# Shaping a minibinder for a HEAT repeat protein

The starting design was a helical minibinder of 74 residues that lay with its first helix across the target, a HEAT repeat domain-containing protein from Hyphomicrobiales. All structures here were modeled, and every effect on binding is a prediction drawn from them, not a measurement.

Target sequence: MYIEKDALVGRCEPVSARVVRAAHLARQCVDQHQPDQVRAQAEAALTLLLDDPSPKVRMAMADVLSTSVHSPLHIVTALVADQPEVAGYILARSTLLNDADLIDRVAYGAPTMQVLIAARPHVSFAVSAAIAELGSNDAVD

Starting design: SSPPTREDAEDLKYDVEYAYRQLSDEKRTPAIRAEWKALKAEAKEFLRRGTDDPAEIEAMVRKLERFQAKIRAL

Here is the predicted structure of the unmutated complex.
């Protein structure tokens, strides 16, 4: 006999549904027309989703957060440190990263991260120089 | 009607992990923890090898589905 069999529907939620929820929470989190309480609750939920085992779920939130200056910095920082398909959204788009952050990713990241950073609308001289020097050192043999 | 793919097996591994992490501490008994640890390692190695054998993919999916059903019933 189960007291609350169906109370745990979210526990069995498939990746596809969690992807939709992650994107929705990210939009709420950065929407300045939302009340502070709604944005804070969305931020707390997104912080927990950083631990979601599926990269697809983390990609969904990274995609939305990558285009907003209102994205919480601690979440953006965690996402840029995530695996390449997640971090790529942040590396290609986010204006919350400074030159040191980008240079670190050029120095220690996969070649695809260098391409994503080089494709940003604006790349400083320091970052450009790092790509030119370290990119050739990452050439595949 | 289509047979499962390697991506289906990978998504299912993530679904099972998600459900496992939401079990209460009481339900995550030593036996359940040991079973998931072993199955997760098997699934990770299966996915790393990159096999395209449909029978192996289906067998892996069935193992994951059986464990998912077990923890859902807790």
């Amino acid at each position: 006999m189960y007291i609350e069999k169906d109370a745990l529907v979210g526990r069995c939620e498939p990746v596809s549904a969690r992807v939709v929820r992650a994107a929705h929470l990210a939009r709420q989190c950065v929407d300045q027309h939302q009340p502070d309480q709604v944005r804070a609750q969305a931020e707390a939920a997104l912080t927990l989703l950083l631990d979601d085992p599926s990269p697809k779920v983390r990609m969904a939130m990274a995609d939305v957060l990558s285009t907003s200056v209102h994205s919480p910095l601690h979440i953006v920082t965690a996402l840029v440190a995530d695996q390449p398909e997640v971090a790529g959204y942040i590396l290609a788009r986010s204006t919350l990263l400074n030159d040191a952050d980008l240079i670190d990713r050029v120095a220690y990241g996969a070649p695809t991260m260098q391409v994503l950073i080089a494709a940003r609308p604006h790349v400083s001289f320091a970052v450009s120089a790092a790509i030119a020097e370290l990119g050739s050192n990452d050439a595949v043999d | 009607s289509s047979p499962p793919t390697r991506e289906d097996a990978e998504d299912l591994k993530y679904d099972v992990e998600y459900a496992y992490r939401q079990l209460s501490d009481e339900k995550r008994t030593p036996a359940i923890r040991a079973e998931w640890k072993a199955l997760k390692a098997e699934a990770k190695e299966f996915l790393r090898r990159g096999t395209d054998d449909p029978a192996e993919i289906e067998a892996m999916v069935r193992k994951l589905e059986r464990f998912q059903a077990k923890i859902r019933a807790l």

Along the binder's first helix, Glu7 and Asp11 formed salt bridges with target Lys56, and Asp15 formed one with target Arg18. Binder Tyr14, Glu17 and Tyr18 gathered around target Pro53, while binder Gln22 rested on target Arg11. From the third helix, binder Arg72 reached target Cys12.

Each step introduced mutations into the best binder so far, called the incumbent, and compared the variant with it.

## Step 1: Tyr14Asp

In the presence of Tyr14Asp, predicted binding was greatly enhanced. The tyrosine had covered target Pro53, Ser54 and Pro55, whereas the aspartate touched only Pro53 and Ser54. No salt bridge appeared, but a small acidic residue may suit a surface bearing target Arg18 and Lys56 better than a bulky ring does. The variant became the incumbent.

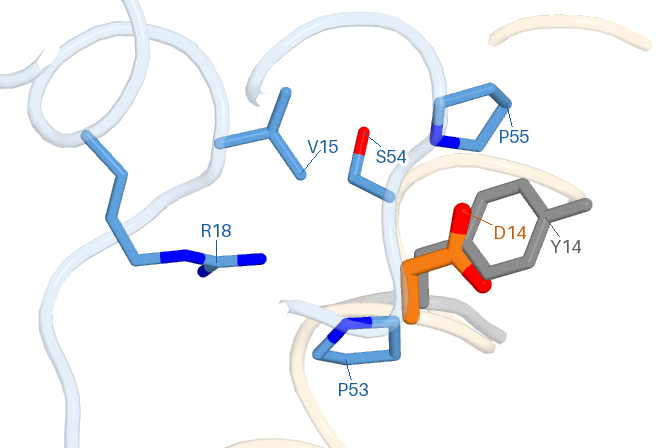
Tyr14Asp near target Pro53, Ser54 and Pro55, with the old side chain gray, the new one orange and target residues blue. These views use one predicted model apiece and draw its polar contacts as dashes; some don't hold up in repeat predictions, and the text doesn't count them.

## Step 2: Asp11Thr + Asp14Asn

The Asp11Thr + Asp14Asn variant was predicted to be a much weaker binder than the incumbent, and it could not be placed reliably on the target. Binder Asp11 had touched target Val15 and paired with Lys56, while binder Asp14 had rested on target Pro53 and Ser54. Both replacements were neutral, so lost negative charge was a plausible cause.

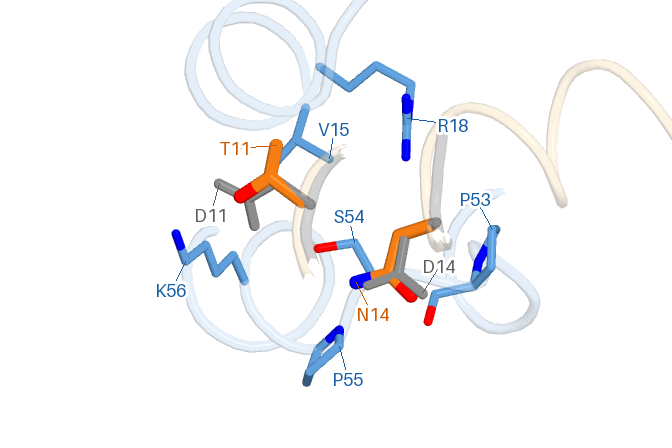
Asp11Thr + Asp14Asn laid onto the earlier pose, near target Val15, Pro53 and Lys56.

## Step 3: Asp15Gln + Ile71Gln

Asp15Gln + Ile71Gln was evaluated next, and the prediction was strongly unfavorable, with no dependable binding mode. Binder Asp15 had touched target Pro14, hydrogen-bonded to the Val15 backbone and paired with Arg18. Binder Ile71 had only grazed target Arg11. Asp15 therefore had more to lose, although the two mutations were not separated.

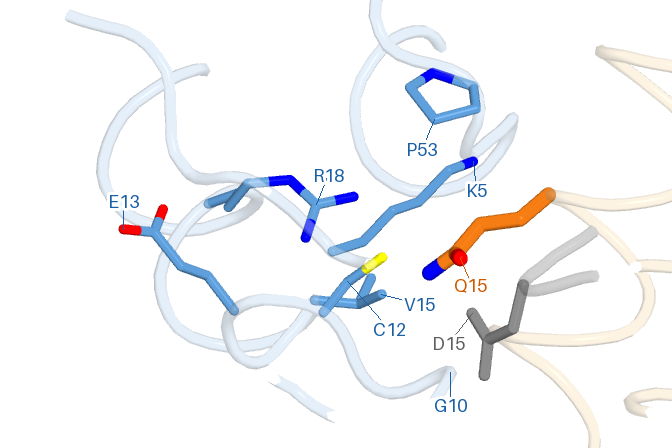
Asp15Gln near target Glu13, Val15 and Arg18.

## Step 4: Tyr18Arg + Gln22Asn

Once Tyr18Arg + Gln22Asn was in the sequence, expected affinity was far lower and the pose became uncertain. Binder Tyr18 had lain against target Arg11, Arg18 and Pro53 and hydrogen-bonded to target Arg21. A positive charge among those arginines was probably repelled, and the shorter Asn22 may have lost binder Gln22's contact with target Arg11.

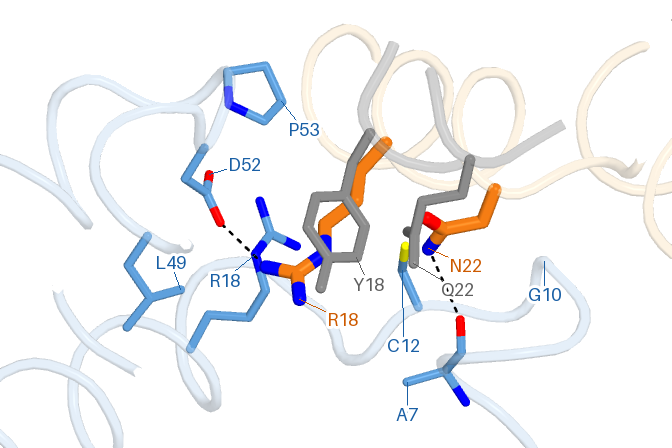
Tyr18Arg + Gln22Asn near target Arg18, Asp52 and Pro53.

## Step 5: Asp11Gln + Asp15Tyr

Asp11Gln + Asp15Tyr was expected to weaken the complex severely, and no trustworthy arrangement emerged. The mutations removed the carboxylates that had paired with target Lys56 and Arg18. Glutamine and tyrosine can form hydrogen bonds, but neither offsets a positive charge, and both need more room than aspartate.

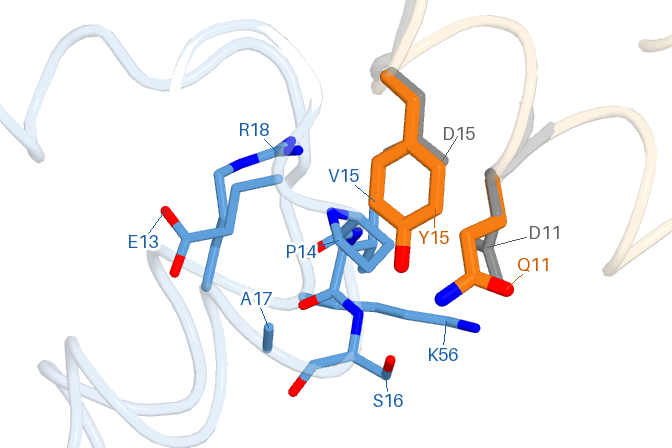
Asp11Gln + Asp15Tyr laid onto the earlier pose, near target Val15, Arg18 and Lys56.

## Step 6: Asp14Trp + Leu23Tyr

With Asp14Trp + Leu23Tyr, modeled binding was diminished. The tryptophan extended position 14's contacts to target Pro55, and binder Tyr23 settled against target Arg11, which leucine had only brushed. The added contact brought no net benefit, consistent with a preference for a small acid at binder position 14, though Tyr23 may have contributed.

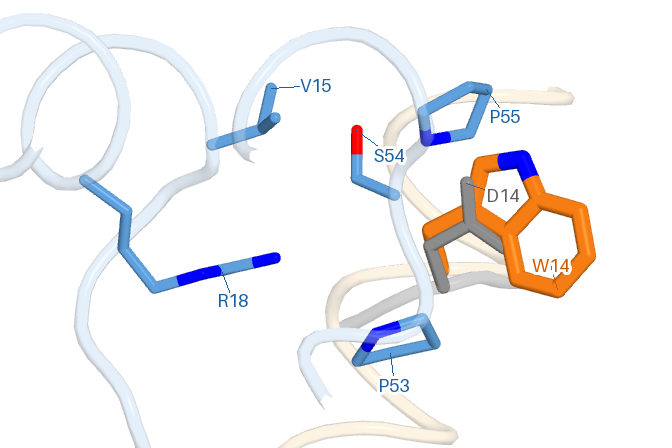
Asp14Trp near target Pro53, Ser54 and Pro55.

## Step 7: Glu7Arg + Arg21Asp

The Glu7Arg + Arg21Asp variant was computed to be by far the weaker binder, with no well-defined position on the target. Binder Glu7 had paired with target Lys56, and binder Arg21 had hydrogen-bonded to the backbone of target Asp51. Each reversal would have brought like charges together in the old pose, so either could have been responsible.

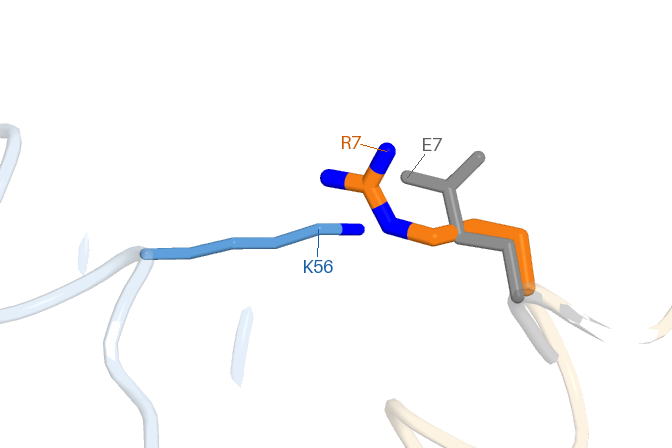
Glu7Arg laid onto the earlier pose, beside target Lys56.

## Step 8: Arg21Gln

Arg21Gln was evaluated alone, and the predicted effect was essentially neutral. The binder lost its hydrogen bond to the target Asp51 backbone, and the glutamine made only glancing contact with target Asp51 and Pro53. That bond appeared dispensable. The incumbent was retained.

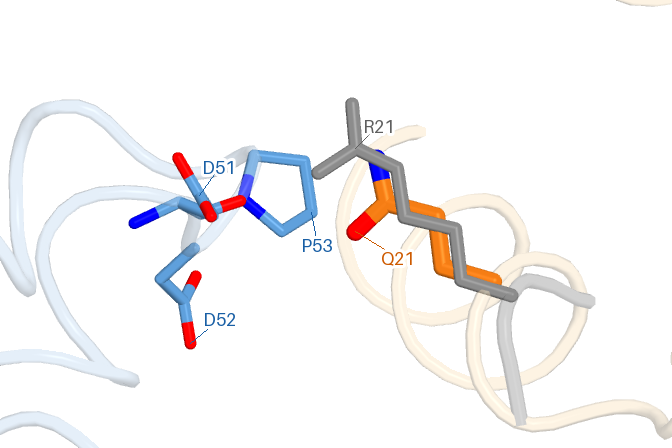
Arg21Gln near target Asp51, Asp52 and Pro53.

## Step 9: Ile71Glu + Arg72Ala

Once Ile71Glu + Arg72Ala was introduced, predicted affinity was higher. Binder Ile71's faint contact with target Arg11 and binder Arg72's packing on target Cys12 gave way to backbone hydrogen bonds from both positions to Arg11. The end of the third helix, now more negative, may have accommodated that arginine better. Both mutations entered the incumbent.

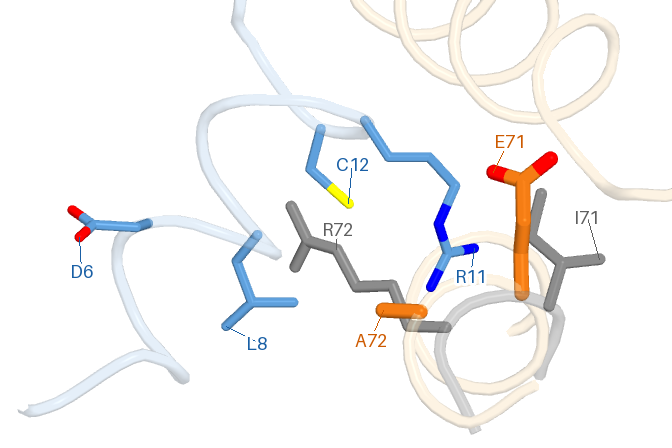
Ile71Glu + Arg72Ala near target Leu8, Arg11 and Cys12.

## Step 10: Arg21Gln + Ala72Arg

Arg21Gln + Ala72Arg was expected to strengthen the complex. The restored binder Arg72 exchanged alanine's backbone bond to target Arg11 for packing against target Leu8 and Cys12. Binder Gln21 again gave up the bond to target Asp51, and binder Tyr18 gained contact with target Asp52. Arg21Gln had been neutral in an earlier background, but neither mutation was isolated in this one. The variant became the incumbent.

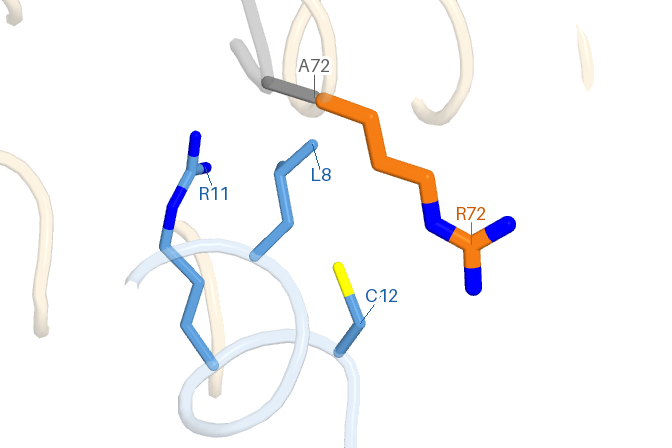
Ala72Arg near target Leu8, Arg11 and Cys12.

## Step 11: Glu7Asp

In the presence of Glu7Asp, predicted binding appeared unaffected. The shorter side chain no longer packed against target Lys56 but preserved the salt bridge, suggesting that charge mattered more than length here. The incumbent kept Glu7.

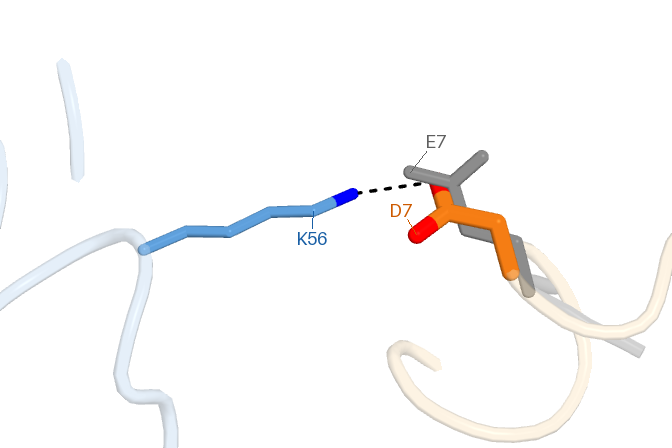
Glu7Asp beside target Lys56.

## Step 12: Tyr18Phe + Gln22Tyr

The Tyr18Phe + Gln22Tyr variant was predicted to be neither clearly stronger nor weaker. Binder Phe18 lacked the hydroxyl that had bonded to target Arg21 but added contact with target Val9 and Leu49. Binder Tyr22 kept target Arg11 and also reached Lys5 and Val9.

Elsewhere, binder Gln21 and Arg72 gained hydrogen bonds to the target backbone, while binder Ala19 and Glu71 lost their hold on target Arg11 and Arg72 stopped packing on target Cys12. Gains and losses seemed to cancel, and the incumbent stood.

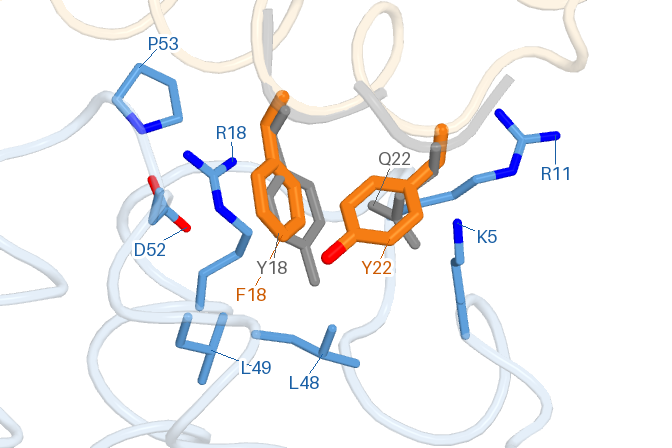
Tyr18Phe + Gln22Tyr near target Lys5, Arg11, Leu49 and Pro53.

## Step 13: Tyr18Gln + Glu71Trp

For Tyr18Gln + Glu71Trp, the computed verdict was strongly unfavorable, and the binder found no convincing placement. Glutamine probably could not reproduce the broad contact of binder Tyr18 with target Arg11, Arg18, Asp52 and Pro53. The bulky Trp71 may also have disturbed the backbone bond to target Arg11.

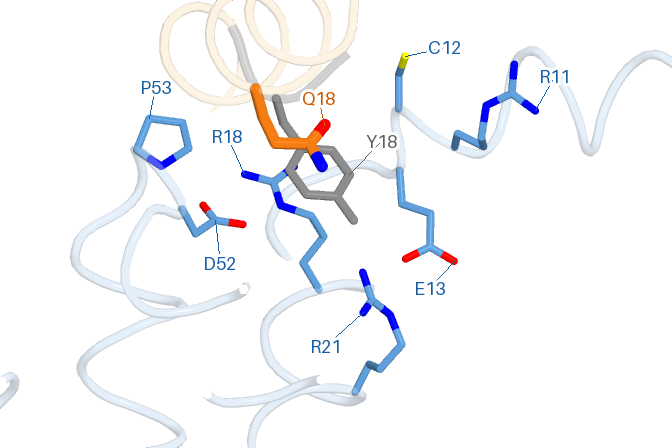
Tyr18Gln near target Arg11, Arg18, Arg21 and Pro53.

## Step 14: Leu23Glu + Glu71Gln

With Leu23Glu + Glu71Gln in the sequence, expected affinity was lower. Binder Glu23 replaced leucine's packing on target Arg11 with a salt bridge, and binder Gln71 kept the backbone bond to that arginine. The contacts did not readily explain the decline. An exposed salt bridge may not have repaid the loss of nonpolar contact and of the charge at position 71.

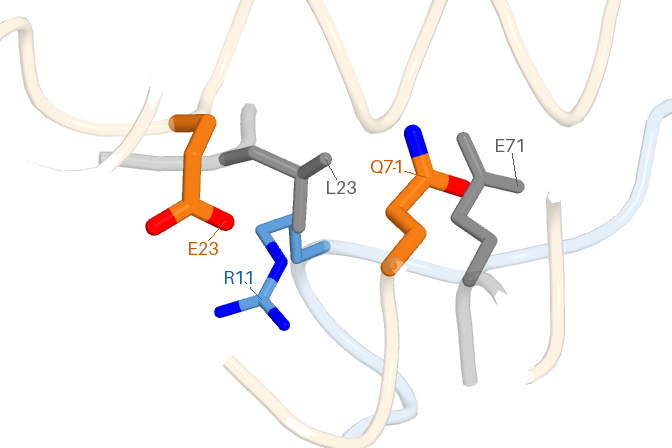
Leu23Glu + Glu71Gln around target Arg11.

## Step 15: Asp14Tyr

Asp14Tyr was expected to weaken the complex greatly. The returning tyrosine regained target Pro55, but binder Tyr18 lost its hydrogen bond to target Arg21. This single reversion mirrored step 1 and confirmed the predicted preference for aspartate over the ring.

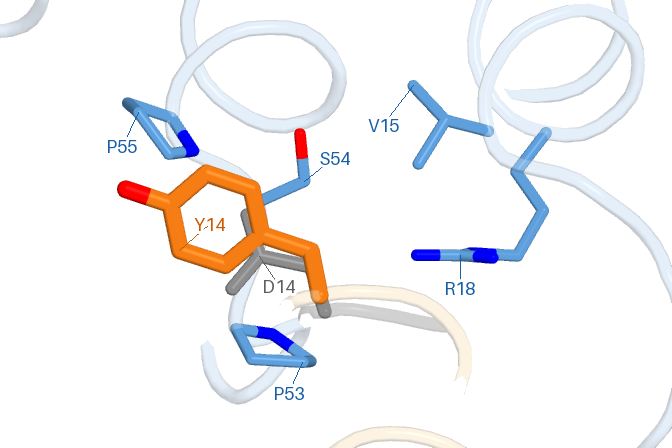
Asp14Tyr near target Pro53, Ser54 and Pro55.

## Step 16: Arg72Gln

In the presence of Arg72Gln, modeled binding was about the same. The glutamine lost target Leu8, kept Cys12 and gained a backbone hydrogen bond to Arg11. A positive charge thus seemed unnecessary at binder position 72. The incumbent kept its arginine.

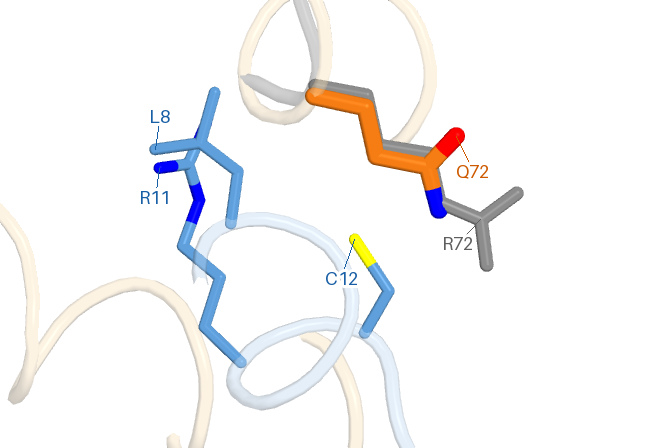
Arg72Gln near target Leu8, Arg11 and Cys12.

## Step 17: Asp11Asn + Asp15Glu

The Asp11Asn + Asp15Glu variant was predicted to bind much more weakly and adopted no reliable pose. Both mutations looked conservative. However, binder Asn11 could not form the salt bridge with target Lys56, and the longer Glu15 may have been unable to engage the target's Val15 backbone and Arg18 together.

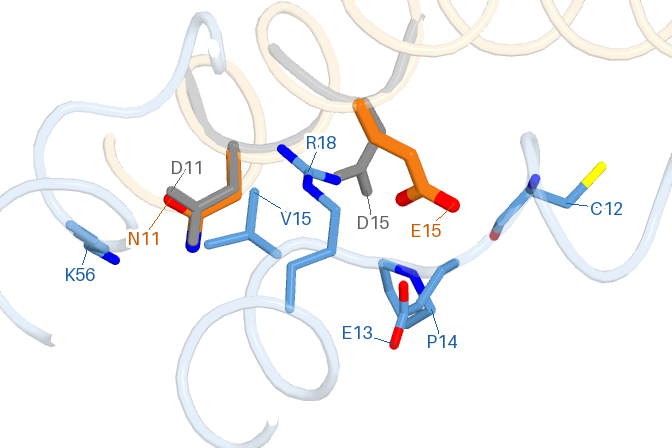
Asp11Asn + Asp15Glu laid onto the earlier pose, near target Val15, Arg18 and Lys56.

## Step 18: Asp14Tyr + Glu56Ala

Asp14Tyr + Glu56Ala was evaluated, and the prediction was strongly unfavorable. Binder Tyr14 again spread onto target Pro55, while binder position 56 made no persistent target contact as either residue. Asp14Tyr alone had caused a large decline, so it was sufficient to explain this one.

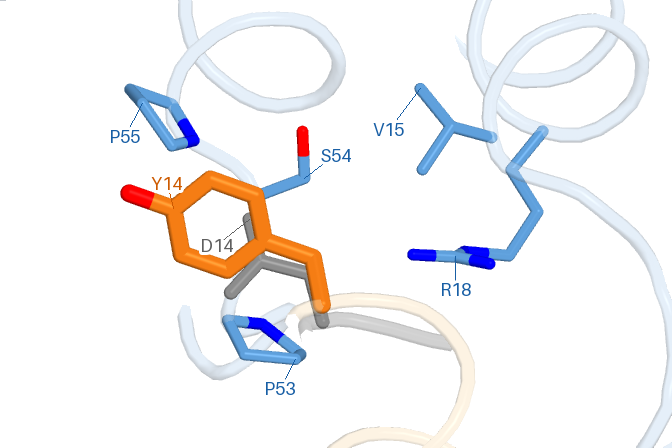
Asp14Tyr near target Arg18, Pro53 and Pro55.

## Step 19: Glu7Ser + Ala19Arg

Once Glu7Ser + Ala19Arg was present, predicted affinity was far lower. Binder Ser7 offered target Lys56 a hydrogen bond in place of a salt bridge. Binder Arg19 touched target Cys12, whereas alanine had touched Arg11, and binder Glu71 lost its bond to Arg11. Weaker charge pairing and crowding near that arginine were both plausible causes.

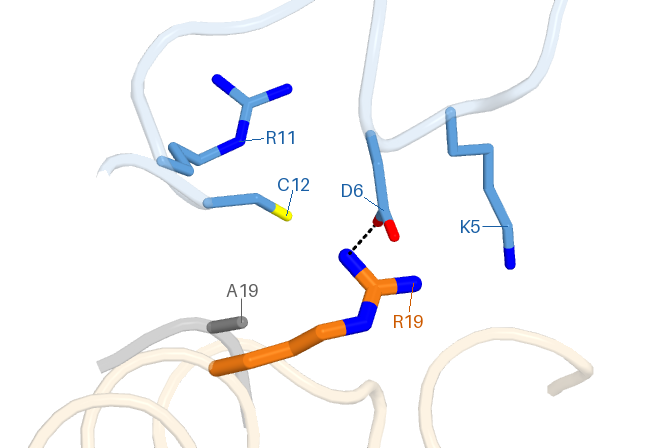
Ala19Arg near target Arg11 and Cys12.

## The resulting design

The best design was the incumbent from step 10, which differed from the start by Tyr14Asp + Arg21Gln + Ile71Glu. It had a confidently modeled interface and was predicted to bind far better than the starting design.

Final sequence: SSPPTREDAEDLKDDVEYAYQQLSDEKRTPAIRAEWKALKAEAKEFLRRGTDDPAEIEAMVRKLERFQAKERAL

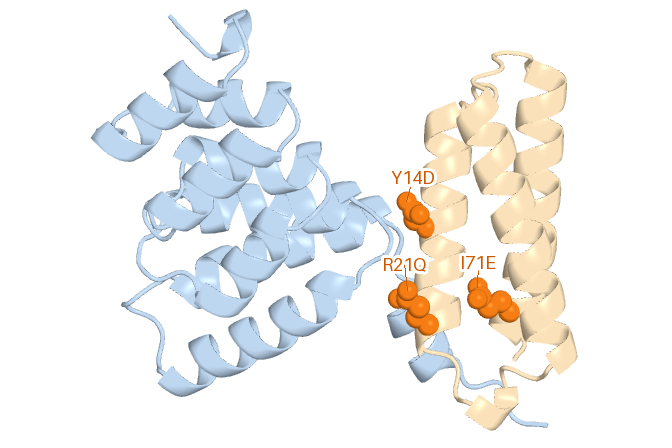
The whole final complex, with the target pale blue, the binder pale orange and side chains that differ from the start as orange spheres.

## What the target wants from a binder

The predictions favored an acidic face on the binder's first helix: Glu or Asp at position 7 and Asp11 for target Lys56, Asp15 for target Arg18 and the Val15 backbone, and Asp14 against target Pro53 and Ser54. The evidence was clearest for position 14, since positions 11 and 15 were changed only alongside other mutations.

They also favored an aromatic ring at binder position 18, between target Pro53 and the nearby arginines. Around target Arg11, the preferred arrangement had binder Ala19, Leu23 and Glu71, with Gln22 or, alongside Phe18, Tyr22. Binder positions 21 and 72 each tolerated arginine or glutamine.

The changes to avoid, by these predictions, were large rings at binder position 14, loss of the first helix's acids or of the ring at position 18, and new arginines facing the target's basic residues. Extra contacts alone did not ensure better predicted binding.